The starting design is a nanobody of 120 residues that rests all three of its binding loops against a mostly helical surface of a bacterial four helix bundle protein.

Target sequence: MSERINSYRDLKVYKKSFDFQQEIYIITKEFPLEERYSLTDQIRRSSRSIGSNIAEAWQKRLYIAHFISKLTDSDGELAETQHWIDTAYACKYISDEKKSKLFIDSEEIGRMLGGMINKPEKFCKENN

Starting nanobody: QVQLQESGGGSVQAGGSLRLSCVASGSIINIIDVDWYRQAPGKQRELVAGIDLNDITSYGDFVKGRFTISRDNAKNTVYLQMDSLKPEDTAVYYCAATEYLGSYRSTEYWGHGTQVTVSS

A model of the two together, with the target as the first chain:
């Protein structure tokens, strides 16, 4: 028997998603107040949804289709967050360097999600 | 361009141990999954062990706790510690890496293999 992850919190993809959402929280504190209920609200919502959907996927891994569905939801929120990062850059709220780092981090999360989506049996095998 | 180099194969008596290494080189920053496969003459290639970017490990049913996969990211190396070897473990062992370029794109890389021979 392989070693088991005891909680979704032990997943590297979850840890990186959480760090990513917290980076978004920090940079958006400096966005103009006029964005509070628009871009700031939206990018915080989408970035936080990445990790929450991963947590749900983990809890639903008894059912392979539900596991995949929640991971693709997470991937969708990641893409939405990338859109909001592009928007923030176009509005000149973040520098070239910040945008590049956020994209590097988000793309790493996307590759991790892809690995889980493409090989779900590595996580669901014993429950199906 | 990613290249994988296996090493650590050789001949050993039944009950013995070997440690295989898979070293990744080239422009690699994105390898997510690394798997060991084996193929004996006339047989299909089969999964021995795998480790993903989450460090979740998996093993083929035949392993039965005898092998351990691990990773040293500082050296871009994945190890397969093989204990309690049996003649049935005789095969060419291949390292394979899957690099995911997003949720729907991937590239697979293979090493050239290393021979493991277990004698009675």
């Amino acid at each position: 028997m392989s070693e088991r992850i005891n909680s979704y919190r032990d997943l590297k993809v979850y840890k990186k998603s959480f760090d990513f959402q917290q980076e978004i929280y920090i940079i958006t504190k400096e966005f103009p107040l006029e964005e509070r209920y628009s871009l700031t609200d939206q990018i915080r919502r989408s970035s936080r949804s990445i990790g929450s959907n991963i947590a749900e996927a983990w809890q639903k891994r008894l059912y392979i289709a539900h596991f995949i569905s929640k991971l693709t939801d997470s991937d969708g929120e990641l893409a939405e967050t990338q859109h909001w990062i592009d928007t923030a850059y176009a509005c000149k709220y973040i520098s070239d360097e910040k945008k590049s780092k956020l994209f590097i981090d988000s793309e790493e999360i996307g590759r991790m999600l892809g690995g889980m989506i493409n090989k779900p049996e590595k996580f669901c095998k014993e429950n199906n | 361009q990613v290249q994988l180099q296996e090493s650590g194969g050789g001949s050993v008596q039944a009950g013995g141990s070997l440690r295989l290494s898979c070293v990744a080189s080239g422009s690699i920053i994105n390898i997510i999954d690394v798997d060991w496969y084996r193929q004996a003459p006339g047989k299909q290639r089969e999964l021995v062990a795998g480790i993903d970017l989450n460090d979740i490990t998996s093993y083929g049913d035949f392993v039965k706790g005898r092998f351990t996969i691990s990773r040293d990211n500082a050296k871009n190396t994945v190890y397969l510690q093989m204990d309690s070897l049996k003649p049935e473990d005789t095969a060419v062992y291949y390292c394979a890496a899957t690099e995911y370029l997003g949720s729907y794109r991937s590239t697979e890389y293979w090493g050239h293999g290393t021979q493991v021979t277990v004698s009675s």

No experiment stands behind the structures or binding outcomes described here; both are computed predictions. Residues are numbered sequentially along each chain, not by an antibody scheme.

In CDR1, Asn30 meets target Arg111, and Asp35 forms salt bridges with target Lys119 and Lys122. CDR2 covers the hydrophobic target residues Ile5, Leu11, Trp58, Met112 and Phe123, and makes polar contacts around target Lys12. In CDR3, Tyr100 lies along the target helix from Arg111 to Asn118, while Ser103 reaches target Asp75.

## Design 1: positions 59 and 98

The binder receives asparagine in place of Tyr59, which has no steady target contact, and glutamine in place of Thr98, which grazes target Lys119. Predicted binding is worse than that of the starting design, which remains the parent, the best design so far. The variant cannot be placed confidently on the target, so contacts offer no explanation.

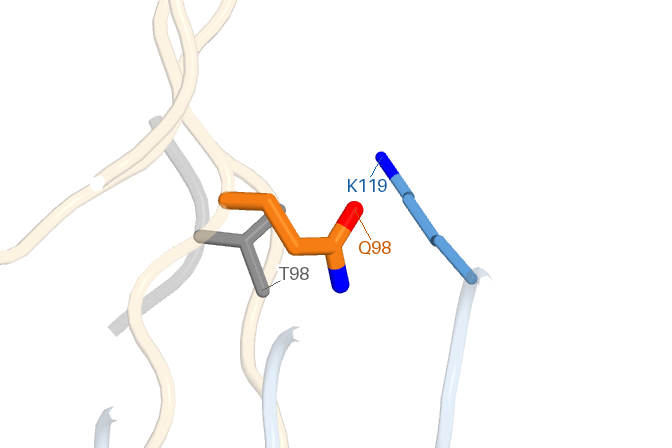
Glutamine in place of Thr98 near target Lys119, with the old side chain gray, the new one orange and target residues blue. Throughout, dashed lines are the polar contacts of just the one model drawn; the text goes by what most predictions agree on, which may be fewer bonds.

## Design 2: positions 101 and 103

Arginine goes in place of Leu101, which brushes target Arg111, and alanine in place of Ser103, which hydrogen-bonds to target Asp75. So changed, the binder is expected to bind about as strongly, and the parent stays. Arg101 remains peripheral, while Ala103 makes a backbone hydrogen bond to target Asn118, perhaps offsetting the lost hydroxyl.

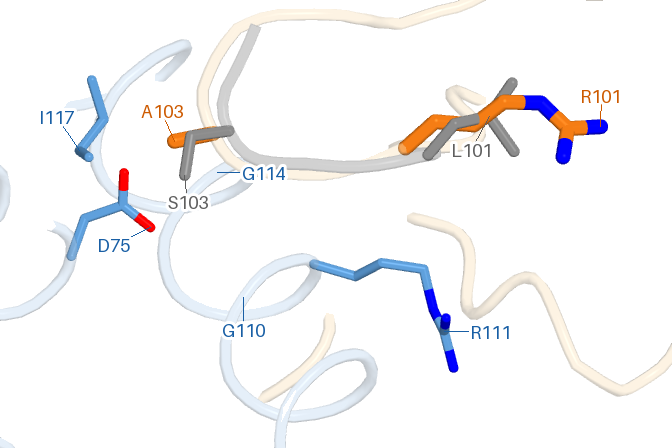
Alanine in place of Ser103 and arginine in place of Leu101, with target Asp75 and Arg111.

## Design 3: positions 56 and 98

This design has leucine in place of Ile56, which sits against target Ile5, Trp58 and Phe123, and serine in place of Thr98, at the edge of target Lys119. Neither parent nor variant is clearly the better predicted binder, and the changes are dropped. Leu56 loses target Trp58 while Ser98 gains a hydrogen bond to the lysine, so the effects may be small or may cancel.

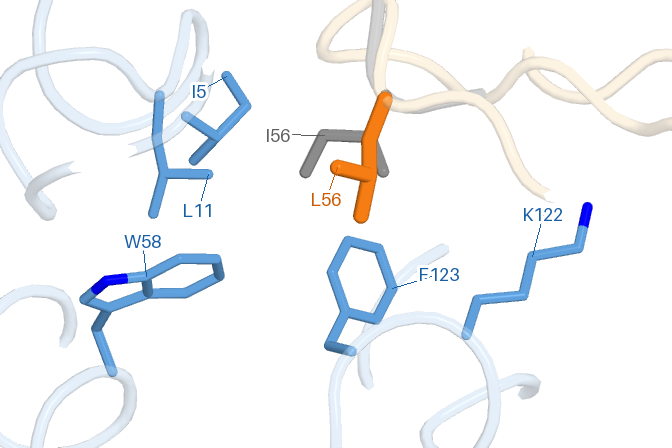
Leucine in place of Ile56, with target Ile5, Trp58 and Phe123.

## Design 4: positions 54 and 56

Leucine in place of Ile56 returns to the same hydrophobic patch, now with glutamine in place of Asn54, which touches target Leu11 and hydrogen-bonds to the target backbone at Lys12 and Val13. Predicted affinity goes up, and this design becomes the parent.

Gln54 gives up the bond to target Val13 but reaches target Phe123, and Leu56 exchanges target Trp58 for Lys122. Closer packing around the phenylalanine may explain the gain, though neither change is tested alone.

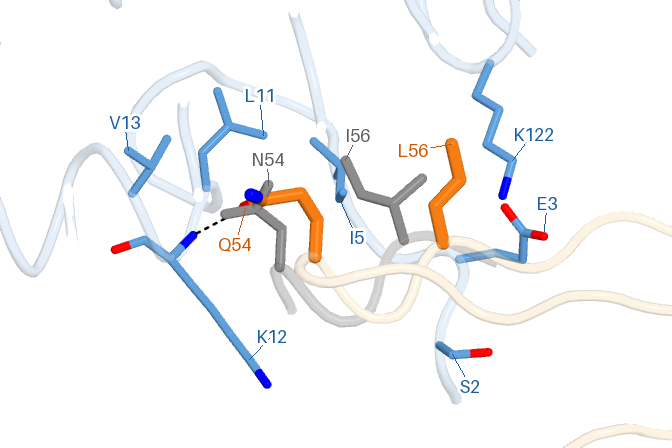
Glutamine in place of Asn54 and leucine in place of Ile56, with target Ile5, Leu11, Lys12 and Lys122.

## Design 5: positions 54 and 100

Aspartate goes in place of Gln54, which contacts target Leu11, Lys12 and Phe123, and threonine in place of Tyr100, which covers target Arg111, Gly114, Gly115 and Asn118. The computed verdict is a large loss of binding, and the parent is retained.

No reliable bound arrangement emerges. Plausibly, threonine cannot cover the flat, glycine-lined helix surface as a ring does, and a charge at position 54 sits poorly among hydrophobic neighbours.

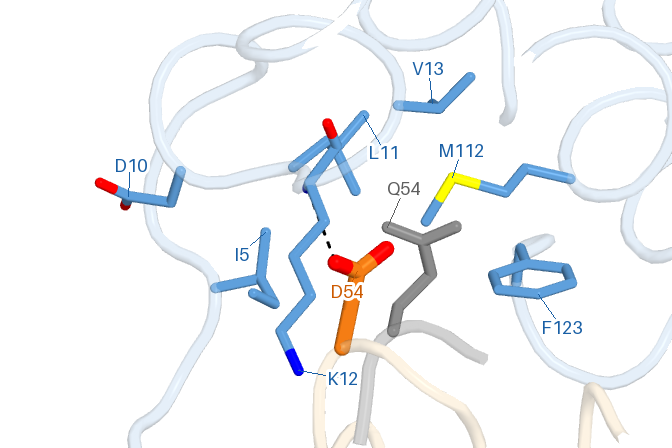
Aspartate in place of Gln54, with target Leu11, Lys12, Val13 and Phe123.

## Design 6: positions 58 and 103

The changes are phenylalanine in place of Ser58, which only just reaches target Lys122, and alanine in place of Ser103, which hydrogen-bonds to target Asp75 and, through its backbone, to target Asn118. Modelled binding is better than that of the parent, and both are carried forward.

Phe58 now rests on the lysine and Ala103 on the aspartate, although Gln54 loses target Leu11. Lysine's long hydrocarbon stem is a good surface for a ring, which may contribute to the pair's gain.

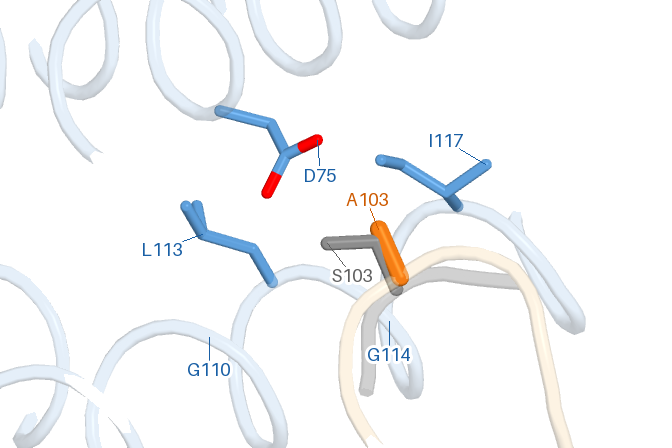
Alanine in place of Ser103, with target Asp75, Gly114 and Ile117.

## Design 7: positions 56 and 58

Two original residues return: isoleucine in place of Leu56, which touches target Ile5 and Phe123, and serine in place of Phe58, which lies on target Lys122. With these changes the binder is expected to bind less strongly, so the parent stands.

Ile56 keeps both partners, but Ser58 scarcely reaches the lysine. Binder Asp35 also loses its salt bridge to that residue, and binder Thr98 its hydrogen bond to target Lys119. The ring may therefore help support the polar contacts nearby.

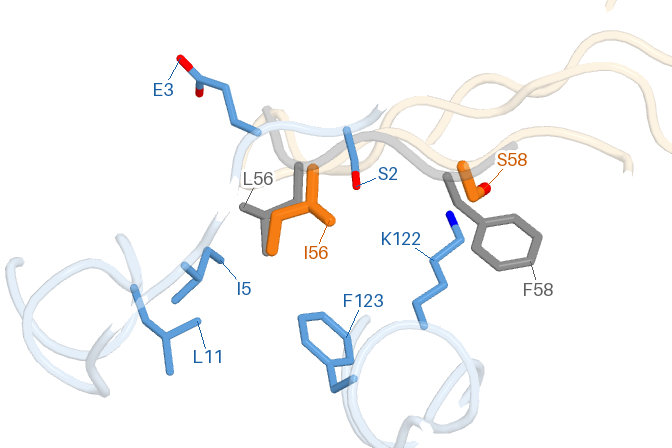
Isoleucine in place of Leu56 and serine in place of Phe58, with target Ile5, Lys122 and Phe123.

## Design 8: positions 35 and 55

Methionine goes in place of Asp35, which pairs with target Lys119 and Lys122, and glutamine in place of Asp55, which pairs with target Lys12. Of the two designs, the parent is by far the better predicted binder and is kept.

Met35 merely leans on target Lys119, and Gln55 hardly meets target Lys12. A new salt bridge between binder Asp52 and target Lys122 does not rescue the design. Lost charge pairing is the likely cause, although the share of each aspartate is unknown.

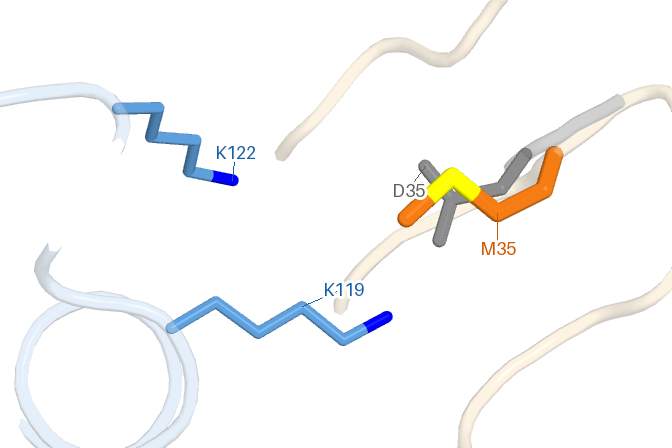
Methionine in place of Asp35, with target Lys119 and Lys122.

## Design 9: positions 103 and 104

The binder takes tyrosine in place of Ala103, which sits against target Asp75, and arginine in place of Tyr104, which hydrogen-bonds to the same aspartate. Predicted affinity goes down, and neither change is kept.

Neither new residue holds a steady contact, despite arginine's complementary charge, and binder Tyr100 loses target Arg111. The loop may lack room for a ring at position 103, or may miss the tyrosine's hydrogen bond.

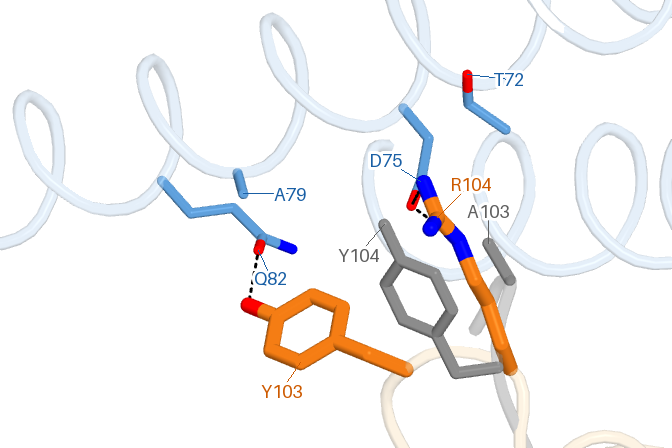
Tyrosine in place of Ala103 and arginine in place of Tyr104 near target Thr72 and Asp75, with the old binder laid onto the new pose.

## Design 10: positions 54 and 103

Asparagine goes in place of Gln54, which in this parent bonds to the target backbone at Lys12 and Val13 and touches both residues and target Met112. Serine goes in place of Ala103, beside target Asp75. The predicted result is weaker binding, so the parent is unchanged.

Asn54 keeps the backbone bonds and shifts its packing to target Leu11, while Ser103 hydrogen-bonds to target Asp75, Gly110 and Asn118. These contacts do not explain the decline, though buried hydrogen bonds need not repay the cost of shedding water.

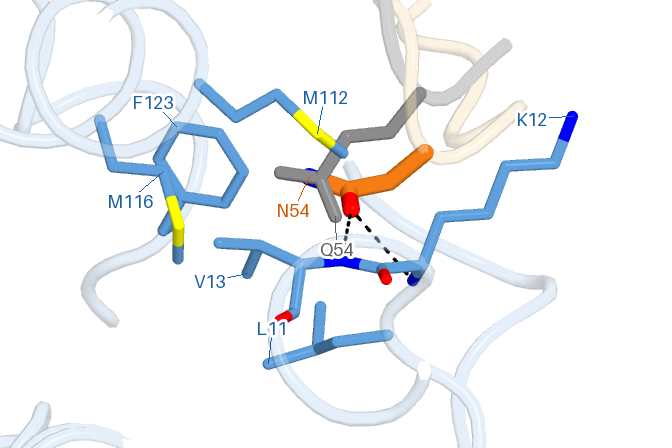
Asparagine in place of Gln54, with target Leu11, Lys12, Val13 and Met112.

## Design 11: positions 53 and 102

This design has phenylalanine in place of Leu53, which contacts target Arg111 and Met112, and proline in place of Gly102, which skims target Gly110, Arg111 and Gly114. Computed binding is worse than that of the parent, which is retained.

Phe53 spreads over target Met112, Gly115 and Met116, but Pro102 makes no lasting contact. Binder Gln54 loses target Val13, and binder Tyr100 loses target Gly114. The larger ring or the stiffer loop may displace these neighbours.

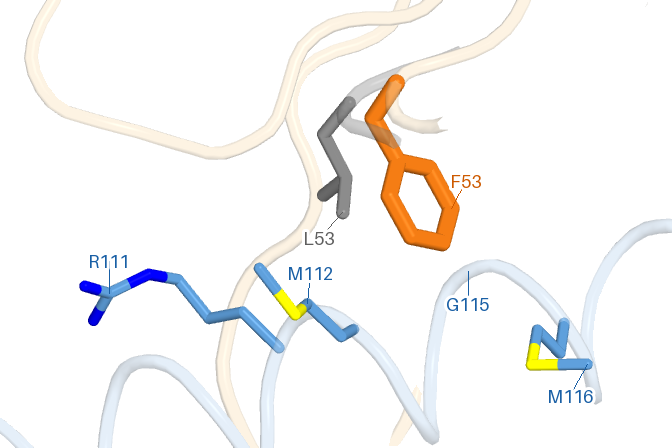
Phenylalanine in place of Leu53, with target Arg111, Met112, Gly115 and Met116.

## Design 12: positions 51 and 100

Leucine goes in place of Ile51, which has no stable target contact, and tryptophan in place of Tyr100, on the target helix around Gly114 and Gly115. So altered, the binder is predicted to bind less strongly, and the changes are discarded.

Leu51 stays out of contact, while Trp100 keeps the tyrosine's partners and adds target Lys119. That lysine loses its salt bridge with binder Asp33 and its hydrogen bond with binder Thr98, suggesting that the larger ring intrudes on a polar network.

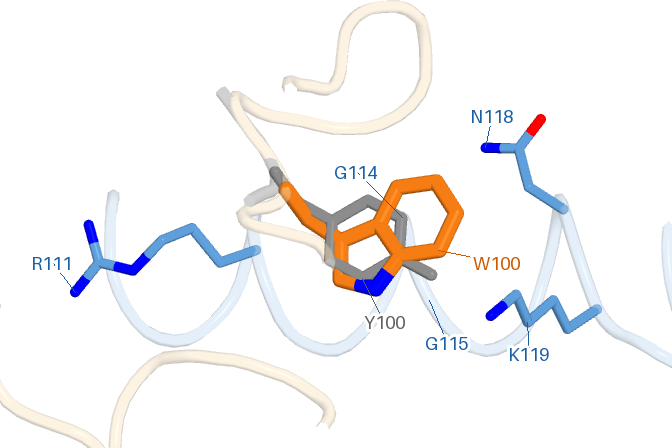
Tryptophan in place of Tyr100, with target Arg111, Gly114, Gly115, Asn118 and Lys119.

## Design 13: positions 33 and 54

The changes are glutamine in place of Asp33, which pairs with target Lys119, and phenylalanine in place of Gln54, which bonds to the target backbone at Lys12 and Val13. Between parent and variant, the prediction heavily favors the parent, which stays.

The variant's placement is too uncertain to assign contacts. Glutamine cannot form the salt bridge, nor phenylalanine the side-chain hydrogen bonds, and either loss could matter.

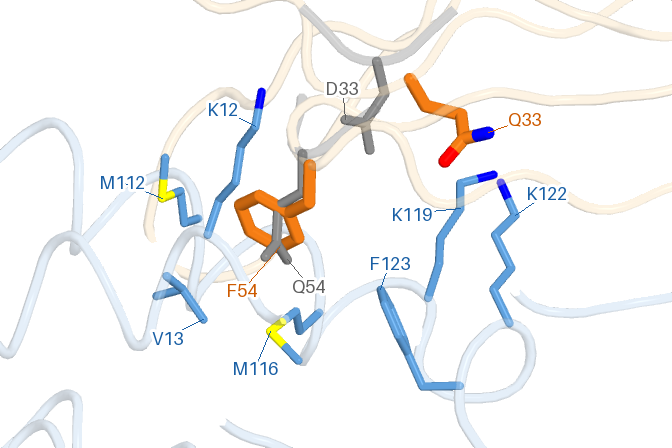
Phenylalanine in place of Gln54 and glutamine in place of Asp33, with target Lys12, Val13 and Lys119.

## Design 14: positions 32 and 54

Leucine goes in place of Ile32, which makes no steady target contact, and asparagine again in place of Gln54, beside target Lys12, Val13 and Met112. Predicted affinity rises, and the variant becomes the parent.

Asn54 holds both backbone bonds and touches target Leu11, binder Asp52 gains contact with target Phe123, and Leu32 has no steady partner. The same asparagine accompanies a decline in Design 10, so the partner change appears to matter. Leu32 may act through loop shape, but the contacts do not establish this.

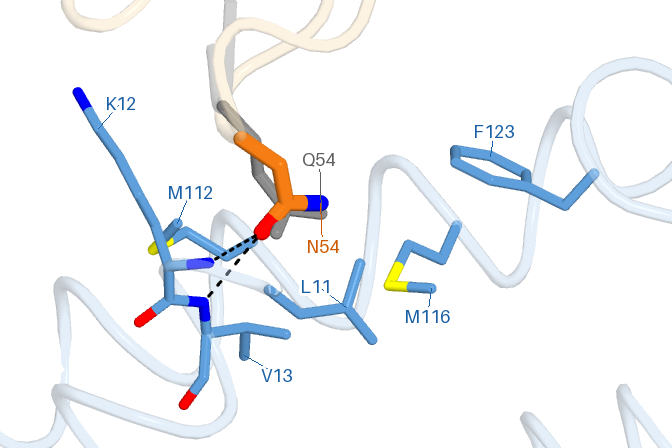
Asparagine in place of Gln54, with target Leu11, Lys12, Val13 and Phe123.

## Design 15: positions 35 and 102

The binder receives asparagine in place of Asp35, the partner of target Lys119 and Lys122, and arginine in place of Gly102, which lightly meets target Gly110, Arg111 and Gly114. The modelled verdict is much weaker binding, and the parent is kept.

The nanobody shifts on the target. Arg102 forms salt bridges with target Asp75 and Glu107, but Asn35 holds neither lysine, binder Phe58, Thr98 and Ala103 each lose a contact, and binder Arg71 approaches the like charge of target Lys12. The missing carboxylate, the bulky arginine or both may be responsible.

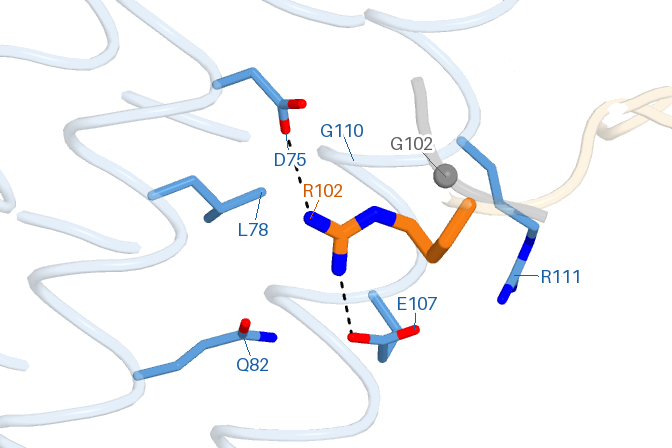
Arginine in place of Gly102, with target Asp75, Glu107 and Gly110.

## The resulting design

Design 14 is the best overall, with far better predicted binding than the start and an interface modelled with moderate confidence. It differs from the start by Leu32, Leu56, Phe58 and Ala103.

Final sequence: QVQLQESGGGSVQAGGSLRLSCVASGSIINILDVDWYRQAPGKQRELVAGIDLNDLTFYGDFVKGRFTISRDNAKNTVYLQMDSLKPEDTAVYYCAATEYLGAYRSTEYWGHGTQVTVSS

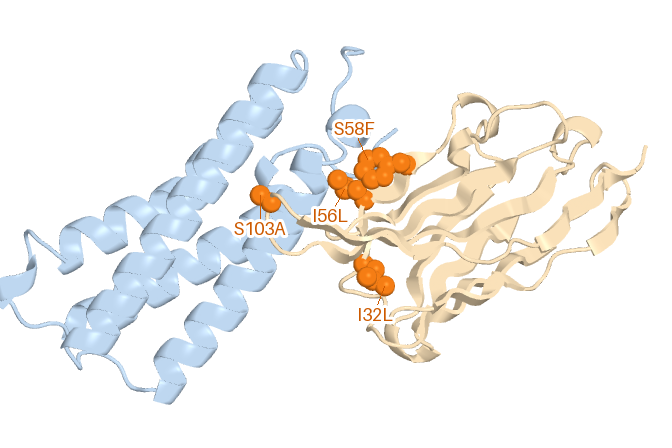
The whole final complex, with the target pale blue, the binder pale orange and side chains that differ from the start as orange spheres.

Because every design carries two changes, preferences at single positions are inferences. The predictions favor acidic binder residues facing the target's lysines: Asp35 against Lys119 and Lys122, and Asp55 against Lys12. Both designs lacking Asp35 fare far worse.

They also favor hydrophobic cover from CDR2, with Leu53 on target Met112, Leu56 on target Ile5 and Phe123, and Phe58 on target Lys122 and Phe123. Binder position 54 suits a neutral amide, asparagine or glutamine, that can bond to the target backbone at Lys12 and Val13. In CDR3, the favored arrangement is Thr98 bonding to target Lys119, Tyr100 over the target's helical glycines, and small residues at positions 102 and 103.

The predictions argue against neutralizing binder aspartates 33, 35 and 55, placing an acid or a ring at position 54, enlarging Leu53, making Tyr100 much smaller or larger, and adding bulk at positions 102 and 103, even where the new side chain gains contacts of its own.